# A minibinder interface on a Clostridiaceae nuclease domain

The target is the Phage-Barnase-EndoU-ColicinE5/D-RelE like nuclease 3 domain-containing protein from Clostridiaceae.

Target sequence: MKGYIRVGKIHSKVARLAGFNANGDVFASPGVYKHIRKRHFKQLGQNAIDNMTAIMKSILSSPDFIGHDPEKGATSIELVKKAGPFILLALEVDTENNYIYVASLYPLTEGKICSRLHSGRLIPLTSISEFKHLEKKIL

Starting design, a 73-residue minibinder: NPPRQSREEREELLRRLRRYLSEEEVAEFDRYMPYMSRRMFEKIRRIIQVTEDPDLTRNALRGYLAFLKAMGA

Folding the sequences together gives this model.
Amino acid sequence: MKGYIRVGKIHSKVARLAGFNANGDVFASPGVYKHIRKRHFKQLGQNAIDNMTAIMKSILSSPDFIGHDPEKGATSIELVKKAGPFILLALEVDTENNYIYVASLYPLTEGKICSRLHSGRLIPLTSISEFKHLEKKIL
Amino acid sequence: NPPRQSREEREELLRRLRRYLSEEEVAEFDRYMPYMSRRMFEKIRRIIQVTEDPDLTRNALRGYLAFLKAMGA
Repeated sequence: MKGYIRVGKIHSKVARLAGFNANGDVFASPGVYKHIRKRHFKQLGQNAIDNMTAIMKSILSSPDFIGHDPEKGATSIELVKKAGPFILLALEVDTENNYIYVASLYPLTEGKICSRLHSGRLIPLTSISEFKHLEKKIL
Repeated sequence: NPPRQSREEREELLRRLRRYLSEEEVAEFDRYMPYMSRRMFEKIRRIIQVTEDPDLTRNALRGYLAFLKAMGA
């Protein structure tokens, strides 16, 4: 896998909690960096774009939330970390070639985090005090 | 608005929560249960069913409790 960067690992216990049907090493292709820059630069900003690999590694090592895209089901896992903004790392498994890859990286609003917690799409991994500004507006 | 979960389903969830949470935390779950959607309820039930790591499960349950308390505040 020439040019691919290993950015972290999905442990089996985390995979099982999230309903993800794979575990192991996670890889970022050269192409996904171009994709993220093209699609998400305005949302992420220059600093995040210049530091994408470090951000991916940080999210994988200590995520604040996990879940998956309900339309993709068990072949996807989403990891979210608050690092200033909430940043989502989207991963997928290539079942044909048996590896986990980065599909995207982009920020989420606090409102989106809260709606996804309420719908069961996201599972919190810790108590996050940043919810102090969460009002009853979401319901 | 009526509860989204039946009384029996709610009571069963609270019973299972006692394996991971203190009596005080379970009482808080019960207090804030009206803010729990049906889908969130089903997710919490599933997390308890797939319990391979009680510490990871407990952390997730406490995170949901903090979220419910924030919604009800």

All structures and outcomes here are computed predictions, and none has been measured experimentally.

## The middle of binder helix 4

The predicted effect of G63Y on affinity is strongly detrimental. Binder Gly63 only grazes target Pro124 and Thr126, and with tyrosine there the binder cannot be placed reliably. Glycine lets a helix lie very close to its partner, so a ring may simply have no room.

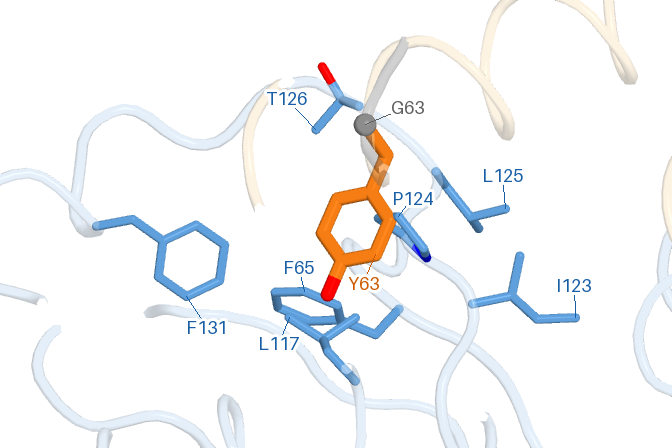
G63Y, laid onto the earlier pose near target Pro124 and Thr126, with the old side chain gray, the new one orange and target residues blue. The close-ups each come from a single predicted structure, whose polar contacts are dashed; the text goes by what most predictions agree on, which may be fewer bonds.

The A60M variant is predicted to lose much of its affinity. Binder Ala60 brushes target Ile123 and Pro124, whereas methionine leaves the binding mode uncertain. These nonpolar neighbors should suit methionine chemically, which suggests that size is the difficulty.

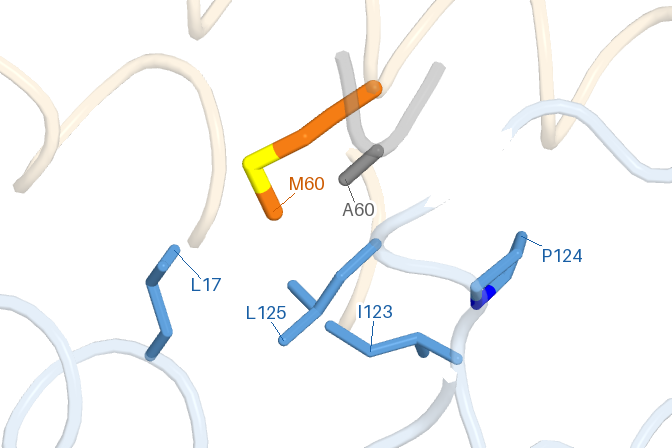
A60M beside target Leu17, Ile123 and Pro124.

Carrying A60Y, the binder is severely impaired in modelled binding. The light touch of alanine on target Ile123 and Pro124 again gives way to an unresolved complex. A rigid ring apparently fits no better than a flexible chain.

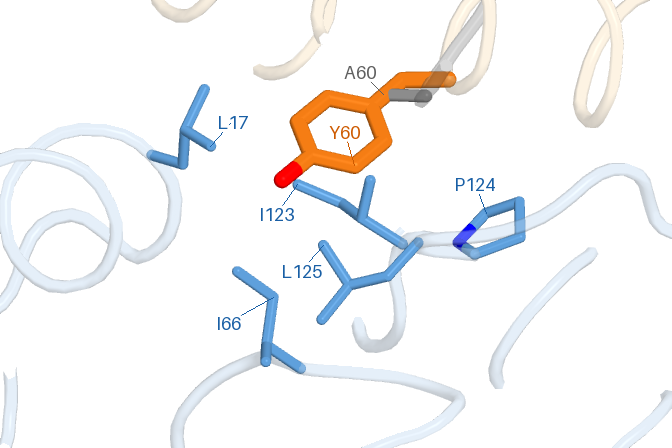
A60Y among target Leu17, Ile66, Ile123 and Pro124.

Variant N59D/A66S is predicted to be affinity-enhancing and becomes the working design. Binder Asp59, like the asparagine before it, only skims target Pro124 and Leu125. Binder Ala66 had no lasting contact, but Ser66 rests against target Ser127 and Ile128 and hydrogen-bonds to the Ile128 backbone. Binder Ala70 and Met71 also reach target Ile138, while binder Phe67 leaves target Cys114. The new hydrogen bond is a plausible source of the gain, though neither replacement is tried alone.

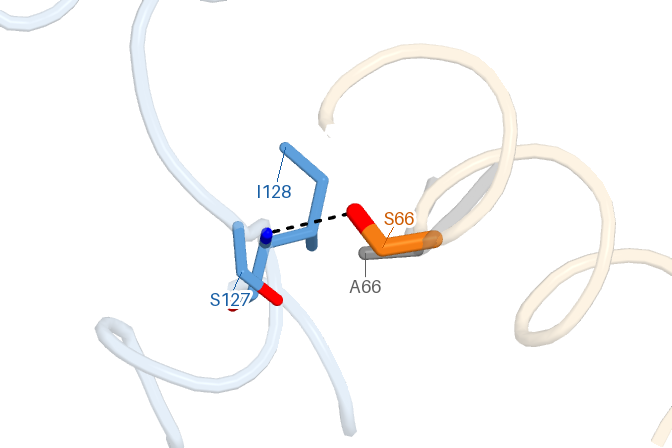
A66S beside target Ser127 and Ile128.

## The start of helix 3 and the amino terminus

R39P is predicted to improve binding, and it joins N59D/A66S in the working design. Binder Pro39 touches target Ser119 just as arginine did, and binder Phe67 regains target Cys114. Proline often suits the first turn of a helix, so it may steady this end of helix 3, although the contacts alone do not establish the cause.

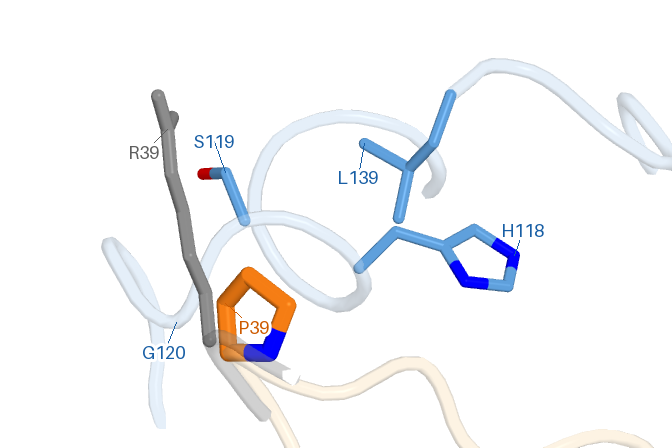
R39P near target His118, Ser119 and Gly120.

It would seem that N1E leaves predicted affinity about where it was, so it is not adopted. Neither asparagine nor glutamate at the binder's first position makes a persistent contact with the target.

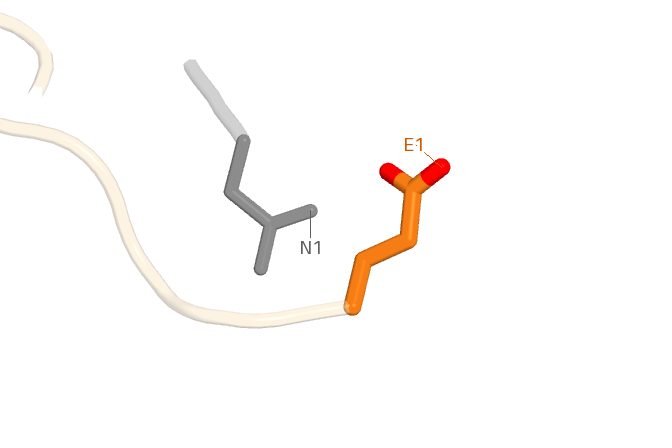
N1E, with the old binder laid onto the new pose and no target residue close enough to draw.

## Helices 3 and 4 against target residues 114 to 128

The computed effect of A60R on affinity is strongly detrimental. Binder Ala60 lightly meets target Ile123, Pro124 and Leu125, and arginine yields no dependable arrangement of the complex. Aliphatic, aromatic and charged replacements have now fared alike, pointing to a lack of space.

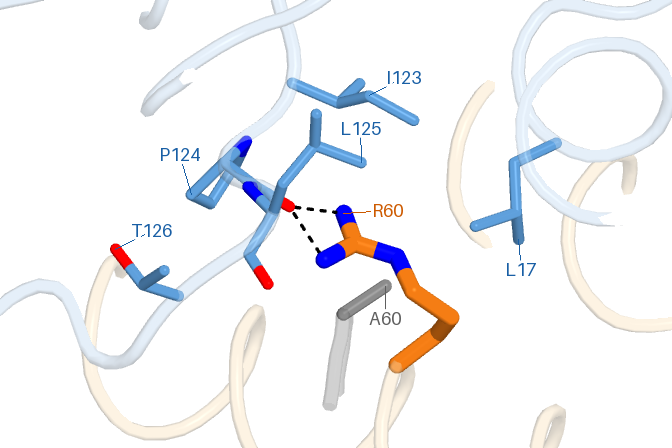
A60R beside target Ile123, Pro124 and Leu125.

The R46M/F67M variant is expected to lose affinity. Binder Arg46 grazes target Arg16, Leu17 and Gly19, while Met46 makes no stable contact. Binder Phe67 nestles among target Cys114, Leu117, His118 and Ile128; Met67 keeps only Leu117 of these and turns toward target Phe65 and Pro124. Binder Met71 picks up target Cys114 and Leu117, but binder Tyr64 and Ser66 lose their hydrogen bonds to the target backbone. The ring may hold helix 4 in register, though either replacement could be responsible.

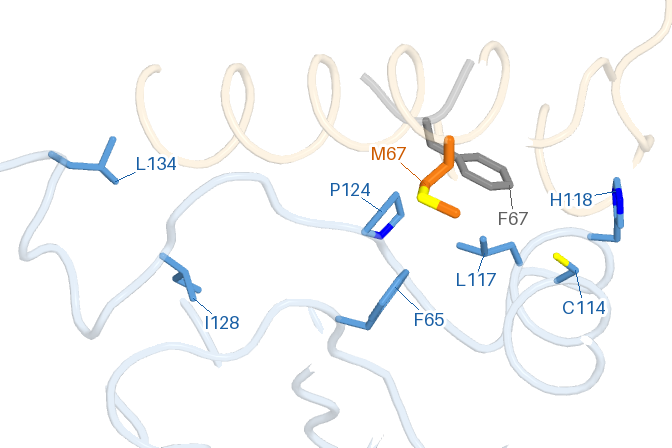
F67M among target Phe65, Cys114, Leu117, His118, Pro124 and Ile128.

Carrying S37D/M40V, the binder is impaired in predicted binding relative to the working design. Binder Ser37 hydrogen-bonds to the backbone of target His118 and touches target Leu139. Asp37 bonds to the His118 side chain instead and gives up Leu139. Binder Met40 spans target Leu117 and His118, but the shorter Val40 reaches only His118, and binder Phe67 slips off target Cys114. Both replacements may loosen this patch, and their effects cannot be separated.

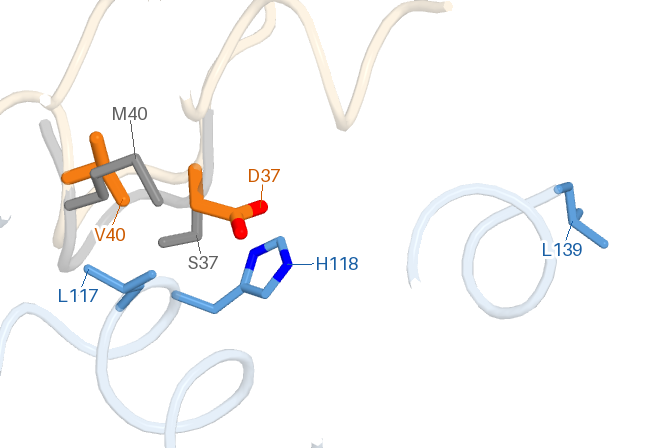
S37D/M40V near target Leu117, His118 and Leu139.

Variant Y64P is predicted to be sharply affinity-lowering. Binder Tyr64 lies across target Ile123 and Pro124 and hydrogen-bonds to the backbone of target Leu122. With proline, no trustworthy complex emerges. Proline removes the ring and its hydroxyl, and within a helix it is also likely to distort the backbone.

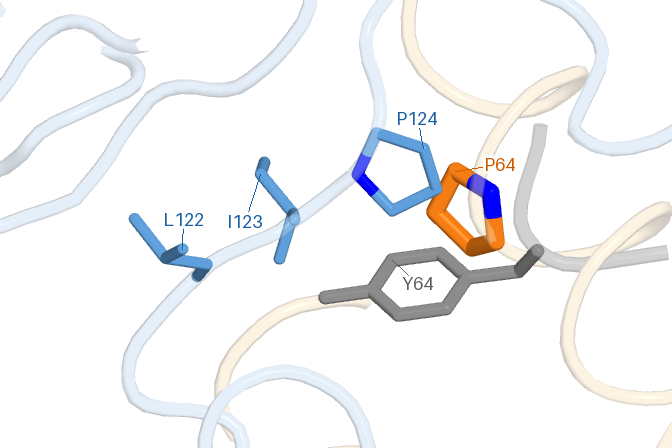
Y64P beside target Leu122, Ile123 and Pro124.

S37Q/F67L probably impairs modelled binding. Binder Gln37 retains neither serine's hydrogen bond to target His118 nor its contact with Leu139. Binder Leu67 keeps target Leu117 and Ile128 and adds Ile138, but misses Cys114 and His118. Binder Tyr64 also loses its hydrogen bond. Both designs lacking Phe67 thus give up the same two neighbors, which suggests a role for the broad ring, though each carries a second replacement.

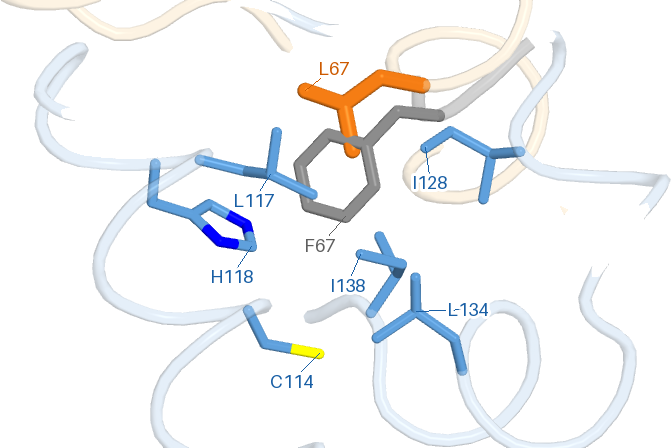
F67L among target Cys114, Leu117, His118, Ile128 and Ile138.

It would seem that M40K/D59E leaves predicted affinity far lower. Binder Met40 covers target Leu117 and His118, and binder Asp59 skims target Pro124 and Leu125; after the replacements, the binder's position is undetermined. Burying a lysine charge against leucine could be costly, but the longer glutamate may contribute too.

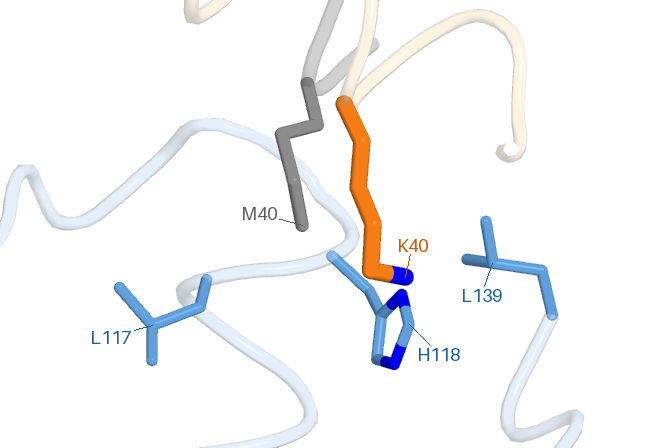
M40K, laid onto the earlier pose near target Leu117, His118 and Leu139.

## The surface around target Leu17 and Ile123

The expected effect of I47T on affinity is detrimental. Binder Ile47 bridges target Leu17 and Ile123, while threonine touches only Leu17, and the hydrogen bond from binder Tyr64 to target Leu122 disappears. A smaller, more polar side chain presumably fills this greasy site less well.

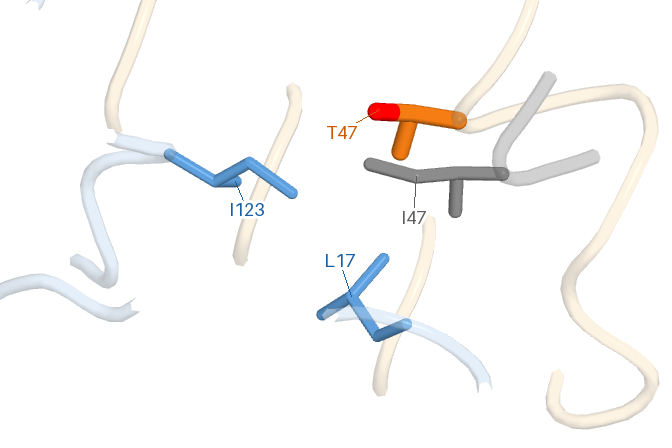
I47T beside target Leu17 and Ile123.

The I47K variant is predicted to lose a great deal of affinity. The bridge between target Leu17 and Ile123 gives way to a complex that cannot be modelled with confidence. Lysine has length but brings a charge, so together with threonine it suggests that this site needs nonpolar bulk.

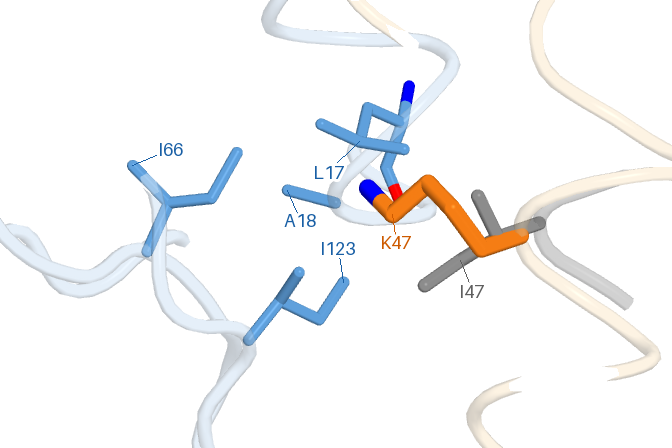
I47K, laid onto the earlier pose among target Leu17, Ala18, Ile66 and Ile123.

Carrying Y64W, the binder is essentially unchanged in predicted binding, and the working design keeps tyrosine. Binder Trp64 still covers target Ile123 and Pro124 but lacks the hydrogen bond to Leu122. Binder Met40 gains a backbone-to-backbone hydrogen bond with target His118, and binder Phe67 trades target Ile128 for Phe131. The tyrosine hydroxyl therefore appears dispensable when a large ring remains, perhaps helped by these adjustments.

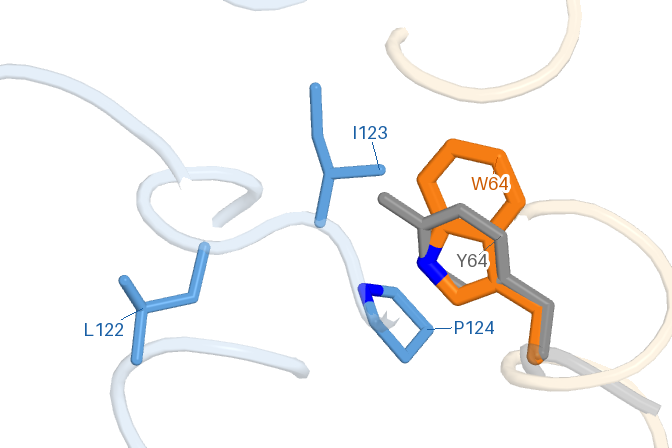
Y64W beside target Leu122, Ile123 and Pro124.

## The rim and the target's strand

Variant D53E/A70L is predicted to be affinity-preserving and is not carried forward. Binder Glu53 maintains aspartate's contact and salt bridge with target Lys13. Binder Ala70 only brushes target Leu134, whereas Leu70 settles against target Ile128. An added nonpolar contact thus need not bring a net predicted gain.

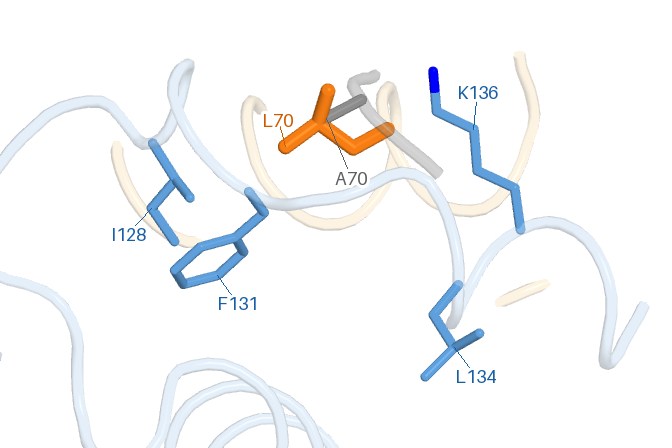
A70L near target Ile128, Phe131, Leu134 and Lys136.

N1W/E52D probably makes no difference to modelled binding, so the working design stands. Binder position 1 stays clear of the target even as tryptophan, and binder Asp52 preserves glutamate's salt bridge with target Arg16. The flexible arginine can presumably meet an acid of either length.

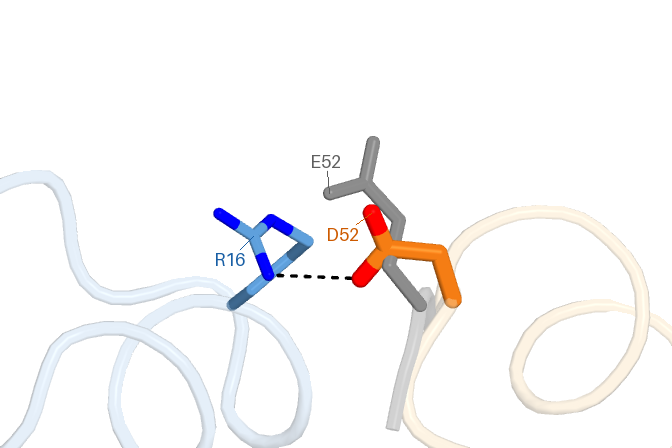
E52D beside target Arg16.

It would seem that Y64L leaves computed affinity much lower. Binder Leu64 keeps target Pro124 but loses both Ile123 and the hydrogen bond to Leu122. Since tryptophan does without that bond and proline also fares poorly, a broad aromatic face is the likelier requirement.

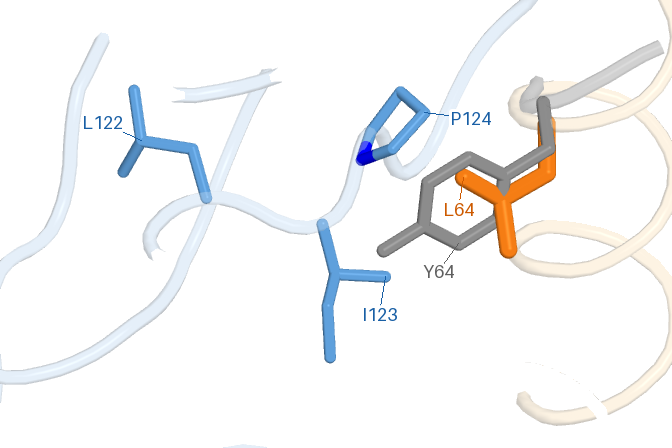
Y64L beside target Leu122, Ile123 and Pro124.

## The whole interface

The best design overall carries R39P/N59D/A66S. It is predicted to bind better than the starting design, with a confidently modelled interface.

Final sequence: NPPRQSREEREELLRRLRRYLSEEEVAEFDRYMPYMSRPMFEKIRRIIQVTEDPDLTRDALRGYLSFLKAMGA

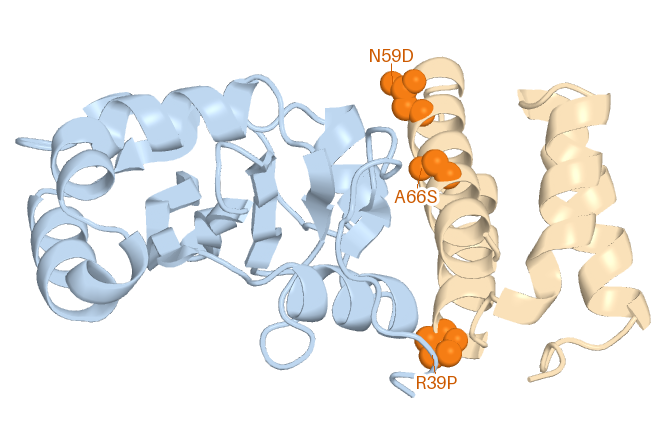
The final complex, with the target pale blue, the binder pale orange and the side chains of R39P/N59D/A66S as orange spheres.

The predictions favor a nonpolar core, with binder Ile47 between target Leu17 and Ile123 and an aromatic ring, tyrosine or tryptophan, at binder position 64 over target Ile123 and Pro124. They also favor keeping binder Met40 and Phe67 against target Leu117 and His118, although that evidence comes from paired replacements. Binder Leu56, against target Lys13, Val14 and Leu17, and binder Met71, against target His118, extend the interface but are never varied.

Around this core, the favored design hydrogen-bonds to the target backbone through binder Ser37, Ser66 and the unvaried Lys43, which meet target His118, Ile128 and Gly120 respectively. Proline is preferred to arginine at binder position 39, and either acid appears to serve at 52 and 53, opposite target Arg16 and Lys13.

The models argue against bulk at binder positions 60 and 63, polar or charged side chains at 47, and loss of the ring at 64. Light contact, as at binder Ala60 and Gly63, does not mean that there is room to grow.